Q: What chemical problem does this site pose?

A: The target, a LURP-one-related family protein from Ktedonobacterales, presents loops with greasy and aromatic side chains beside strands bearing charged ones. A binder must cover the greasy groups while leaving polar backbone atoms with hydrogen-bond partners. Every structure and outcome here is a model's prediction, not an experimental finding.

Q: The target sequence is: MPAHLKHGGTLVRYHLKERFLTIKDDFVVRDDRGEIVYDVRGTFLHIGDYLRIYDRNTGQEVCSIKEKVFTYQKQYMFYQHGSEVATIRKKGQVEHRNNFFEIDCASGVVLQVHGNFKEWDFEIIDQYARLYGHISREFAFLSDHYTVDVPDGIDATFVLAIAVVLDEMREDGVKTQ

The starting binder, a 71-residue minibinder, is: MDDAAFRDKPADVRELYDLRFGEMREAAREYGADPGFLDRFVRELEGIRRPDDLMDLMNRYHDRLFALADQ

Predicted starting complex, target first:
Amino acid sequence: MPAHLKHGGTLVRYHLKERFLTIKDDFVVRDDRGEIVYDVRGTFLHIGDYLRIYDRNTGQEVCSIKEKVFTYQKQYMFYQHGSEVATIRKKGQVEHRNNFFEIDCASGVVLQVHGNFKEWDFEIIDQYARLYGHISREFAFLSDHYTVDVPDGIDATFVLAIAVVLDEMREDGVKTQ
Amino acid sequence: MDDAAFRDKPADVRELYDLRFGEMREAAREYGADPGFLDRFVRELEGIRRPDDLMDLMNRYHDRLFALADQ
């Protein structure tokens, strides 16, 4: 039963924080009790972003993200359990300020990421305008910190992977609200 | 593939190759690909006549470079 994602249904909050200044794209993910639940690890390579999300308790990879390097528009592929589960594409133009990105899921679900990099407030909705996740940047005395809110029943590791991709893309996108 | 075969490719394919092949070469070096990696890429290029097919080929080869990062 979709608890209508636009209404005040239960949200689970995660905190995504950069781990090291010298290691590109490494993050630690905490729940709202402060416990580390996931680690995000990237590579130091210049050509092709490759990031992995690991469950802190089991040490198992729960999601990975690979840039599709040779494209006309920036594009990332999401993998779970060795299978491609989704692709995020930048929509390109600013003329339709409804979203910056579209996500095509292997399940047939189409998600849109609405927001802008100036305010750093992104809403992820499905093709029926139902909430899939909300991502915002928290500015607290020079620390880079993202809050990721995920409705119950939505795969949190997938929404966290979207947040990581938005961080990778932030210099590429300017959206006028 | 020899120079004549390359010159027979459509201009848009040649332009894309000229624009993006340097990135493939640098990535192969960065990820530590075997010495024959680029030769195999160029051999598969012989059948390519559309820019989108060249991009697909380049991405398939870059996926093999990502696989080296898994080791």

How do they meet?

A: The binder's first and third helices touch the target's Leu45–Gly48 and Lys68–Tyr72 loop segments, and its tail end reaches target Tyr50 and Arg52. Each round mutates the parent sequence, the best binder so far, and is compared with it.

Q: With R20N+A27M+M55W+F66L, does the binder become less sticky toward the target?

A: Yes, much less, by prediction. In the parent, Arg20 hydrogen-bonds to the backbone of target Val69, and Ala27, Met55 and Phe66 touch target Ile47, Tyr72 and Tyr50, respectively. The variant has no reliable pose, so its contacts are unknown.

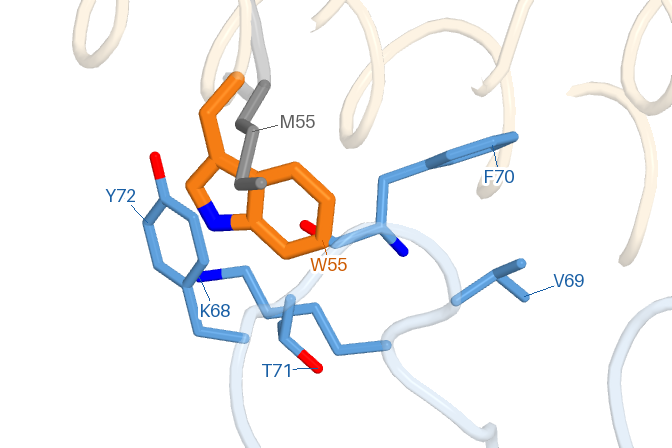
M55W overlaid on the parent's pose near target Thr71 and Tyr72, with the old side chain gray, the new one orange and target residues blue. The close-ups each come from a single predicted structure, whose polar contacts are dashed; only those that persist from model to model count as bonds in the text.

Q: What is the impact of E23Q+E30R+M55E+M58Y on binding strength?

A: Predicted strength falls sharply. Binder Glu23 and Met58 lie against target Phe70, and Glu30 bonds to the backbone of target His46 and Ile47. Charge at binder position 55 may suit target Tyr72 poorly, but no trustworthy pose shows this.

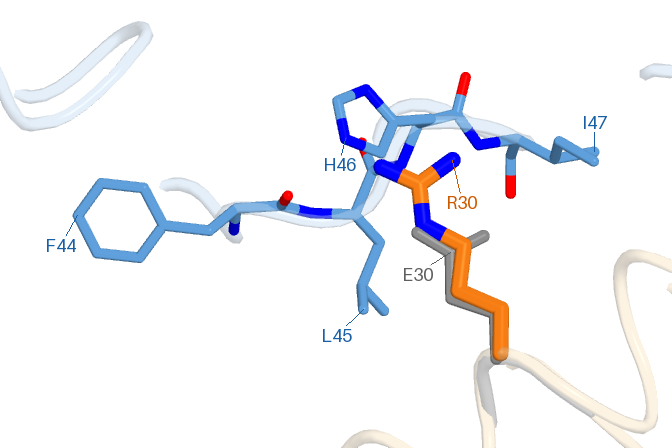
E30R overlaid on the parent's pose near target His46 and Ile47.

Q: What does V13R+E46R+H62N do to affinity?

A: It greatly reduces predicted affinity. Binder Val13 and Glu46 have no steady contacts, while His62 bonds to the backbone of target Ile47. The variant's placement is uncertain, and the contacts don't identify a cause.

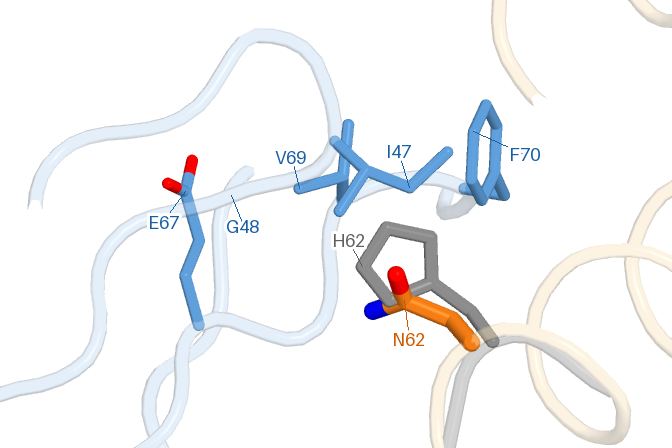
H62N near target Ile47, Val69 and Phe70.

Q: With V13R+E30A+H62N, does the binder become less sticky?

A: No, it is predicted to be stickier, and becomes the parent. The pose shifts. Binder Asn62 trades histidine's bond to target Ile47 for backbone bonds to target Val69 and Phe70, a pairing that suits an amide. Binder Ala30 gives up glutamate's bonds and rests on target Leu45, while Arg13 grazes target Tyr72.

The previous variant shares V13R+H62N, so the difference lies in adding E30A, omitting E46R, or both.

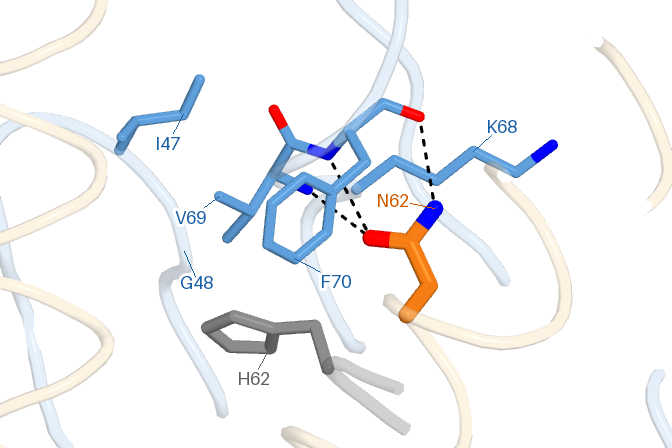
H62N near target Lys68, Val69 and Phe70.

Q: What is the impact of Y17M+E46R+M58F+N59D?

A: Computed binding strength increases, and all four carry forward. Binder Phe58 covers target Phe70, Thr71 and Tyr72, as methionine did, and a ring may fit these aromatics better. Binder Asp59 only brushes target Lys68, like asparagine, and positions 17 and 46 still lack steady contacts. No mutation earns sole credit, but E46R is evidently tolerable here.

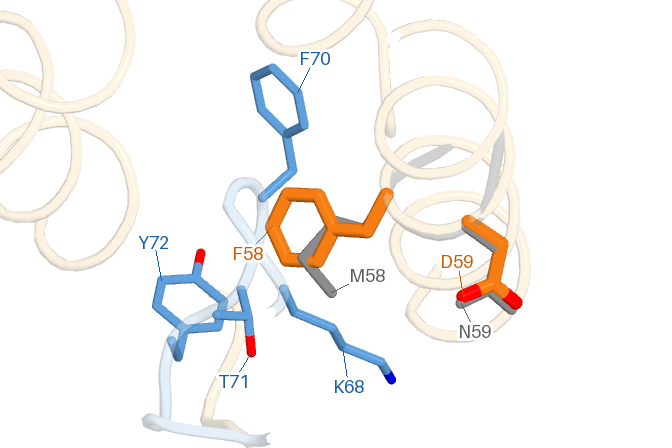
M58F+N59D near target Lys68, Phe70 and Tyr72.

Q: What does M24F+F66D+D70V do to affinity?

A: Predicted affinity drops steeply, with no convincing pose. Binder Met24 contacts target Val69 and Phe70, and binder Phe66 lies on target Tyr50. Binder Asp70 bonds to that tyrosine and forms a salt bridge with target Arg52; valine's side chain can do neither.

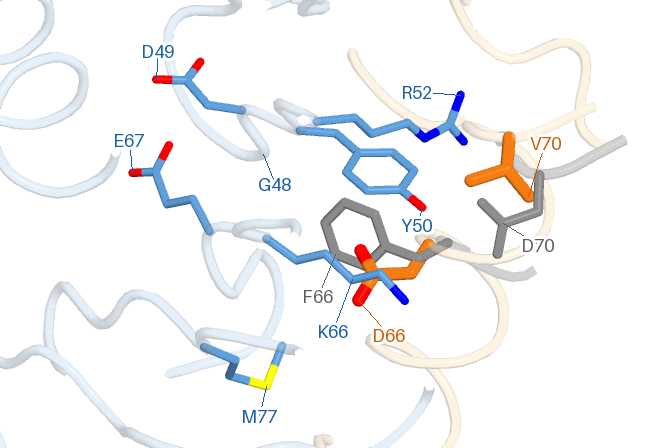
F66D+D70V overlaid on the parent's pose near target Tyr50 and Arg52.

Q: With D2R+A4R+D59S+N62M, does the binder become less sticky?

A: Yes, far less in the model, which cannot place it reliably. Binder Asp2, Ala4 and Asp59 only skim the target. The likelier loss is binder Asn62, whose backbone-bonding amide methionine lacks.

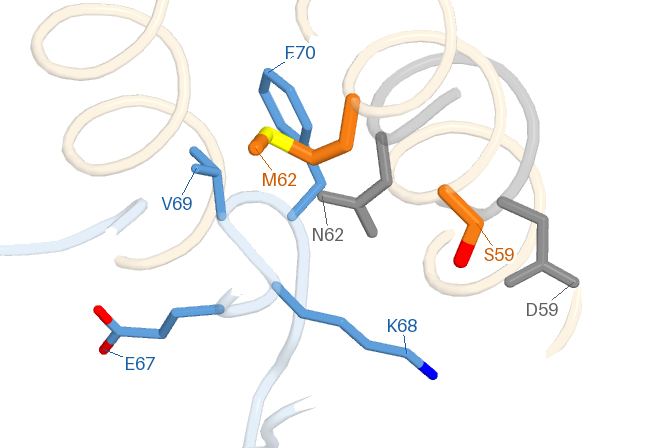
N62M+D59S overlaid on the parent's pose near target Lys68 and Phe70.

Q: What is the impact of A5D+R20F+F58M?

A: Expected binding strength decreases greatly, and the pose is unresolved. Binder Ala5 grazes target Tyr72, and Arg20 now bonds to the backbone of target Thr71, which a phenyl ring cannot do. Methionine serves at position 58 in earlier parents, so that reversal alone seems an unlikely explanation.

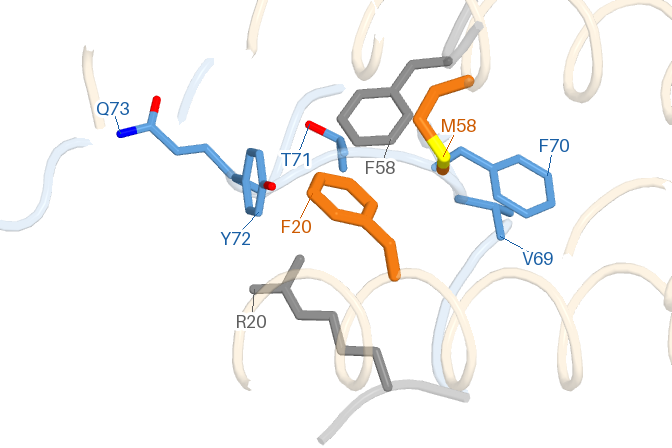
R20F+F58M overlaid on the parent's pose near target Thr71 and Tyr72.

Q: What does M24E+Y31W+F58H+Y61M do to affinity?

A: It reduces modelled affinity heavily, leaving no dependable pose. Binder Met24, Phe58 and Tyr61 all touch target Phe70, which probably dislikes more polar neighbours. Tryptophan also removes the hydroxyl of binder Tyr31, a residue bonded to the backbone of target Gly48.

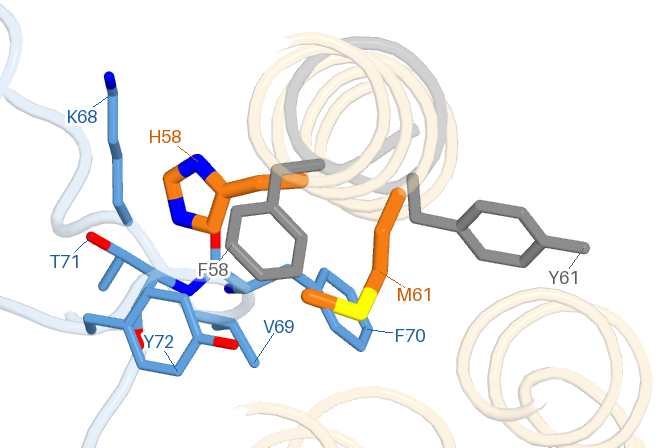
F58H+Y61M overlaid on the parent's pose near target Phe70.

Q: With R13N+R20K+E26P+F58W, does the binder become less sticky?

A: Yes, the prediction is much weaker, without a clear pose. Binder Glu26 bonds to target His46, and proline would lose that pairing and may bend the helix. Binder Arg20 and Phe58, both touching target Thr71, change too, as does the peripheral Arg13.

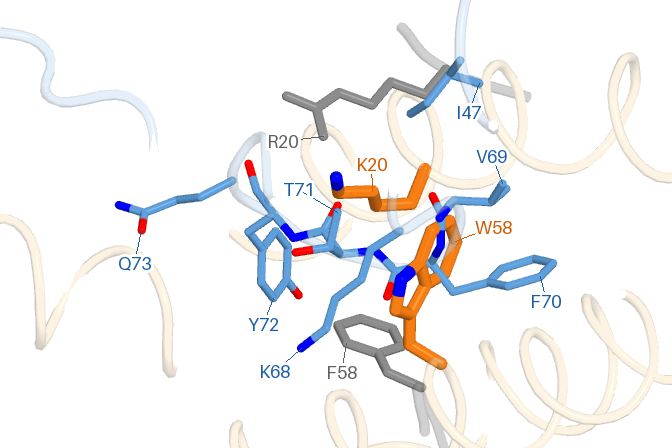
F58W+R20K overlaid on the parent's pose near target Phe70 and Thr71.

Q: What is the impact of A5H+Y31S+F58I?

A: Predicted strength declines sharply, and no firm pose emerges. Binder Ala5 is marginal, but Tyr31 covers target Thr43 and Leu45, and Phe58 spans target Phe70 to Tyr72. Losing both rings plausibly uncovers both patches.

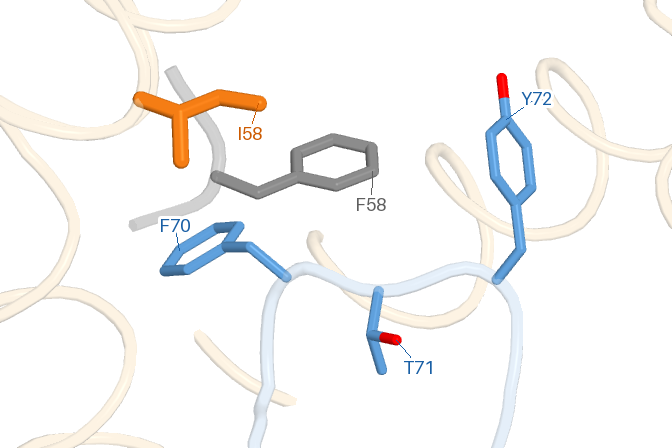
F58I overlaid on the parent's pose near target Phe70 and Tyr72.

Q: What does A4D+R20F+N62M do to affinity?

A: It lowers computed affinity greatly, with placement uncertain. Binder Ala4 hardly touches target Gln73. Replacing binder Arg20 and Asn62 with greasy residues probably strips hydrogen-bond partners from the target's Val69–Thr71 backbone.

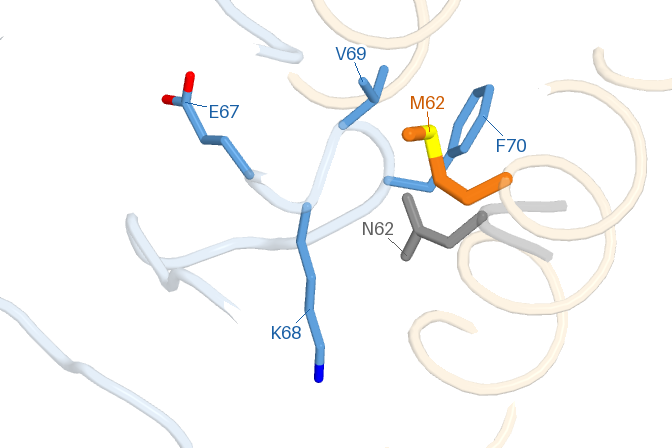
N62M overlaid on the parent's pose near target Val69 and Phe70.

Q: With E26D+F37Q+D59W+F66V, does the binder become less sticky?

A: Yes, far less is expected, and no credible pose remains. Binder Phe37 touches target Phe70, and binder Phe66 touches target Tyr50, so two aromatic contacts are at stake. Aspartate may also fall short of target His46, and tryptophan adds bulk beside target Lys68.

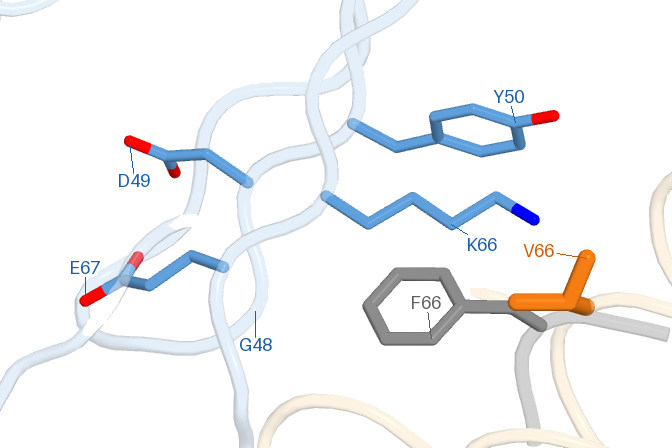
F66V overlaid on the parent's pose near target Tyr50 and Lys66.

Q: What is the impact of E26I+F58Y+N62M?

A: Modelled strength falls a long way, with no settled pose. Binder Glu26 and Asn62 hydrogen-bond to separate target loops, and both become nonpolar. Tyrosine keeps a ring at position 58, but its own effect is not separable.

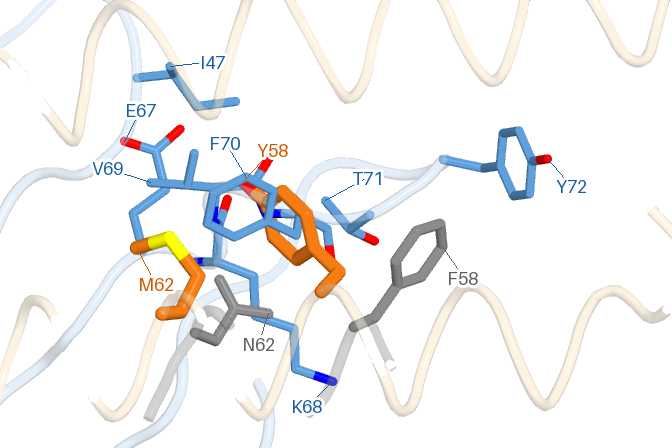
N62M+F58Y overlaid on the parent's pose near target Val69, Phe70 and Tyr72.

Q: What does R20Y+F58L+N62M do to affinity?

A: Predicted affinity is much lower, and the pose is doubtful. All three parent residues grip the target's Val69–Tyr72 stretch. Every variant with N62M fares badly, suggesting a need for polarity there, though it never appears alone.

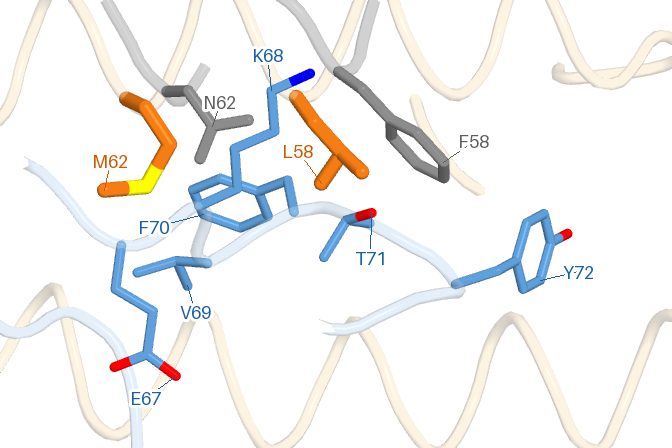
N62M+F58L overlaid on the parent's pose near target Phe70 and Thr71.

Q: With A27F+Y31F+F58N, does the binder become less sticky?

A: Yes, much less in the prediction, again without a secure pose. Binder Ala27 sits near target Leu45, Ile47 and Val69, where a ring may crowd. Y31F removes the hydroxyl that probably bonds to target Gly48, and F58N takes greasy cover from target Phe70.

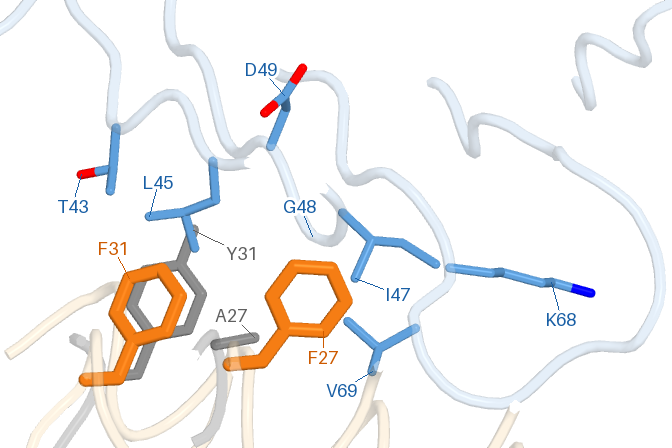
Y31F+A27F overlaid on the parent's pose near target Leu45, Ile47 and Gly48.

Q: Which design is best overall?

A: The one carrying V13R+Y17M+E30A+E46R+M58F+N59D+H62N. It is predicted to bind far better than the start, with a confidently modelled interface.

Its sequence is: MDDAAFRDKPADRRELMDLRFGEMREAARAYGADPGFLDRFVRELRGIRRPDDLMDLFDRYNDRLFALADQ

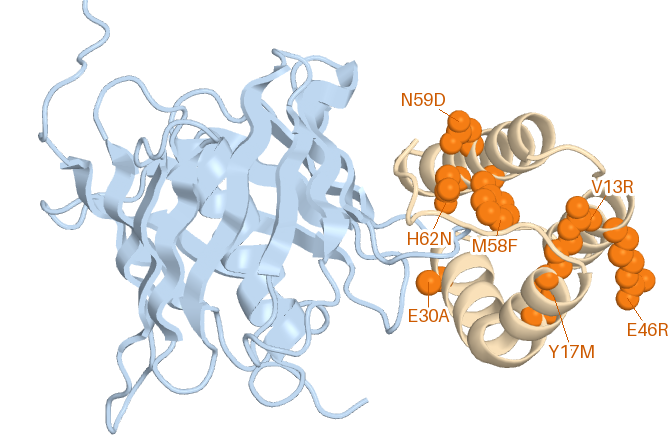
The final complex, with the target pale blue, the binder pale orange and side chains that differ from the start as orange spheres.

Q: What does this target want from a binder?

A: The predictions favor a greasy, aromatic pocket around target Phe70, built from binder Met24, Phe37, Leu38, Phe41, Phe58, Tyr61 and Leu65, with binder Leu16 and Leu54 against target Tyr72.

They also favor polar partners for the target's loop backbone: binder Asn62 for Val69 and Phe70, Arg20 for Thr71, Glu26 for His46, and Tyr31 for Gly48. A small binder Ala30 suits target Leu45. On the strand, binder Phe66 covers target Tyr50, and binder Asp70 pairs with target Arg52.

They disfavor making those polar anchors greasy, putting polar groups in the pocket, or shrinking the interface rings. Because mutations come in groups, these preferences remain inferences.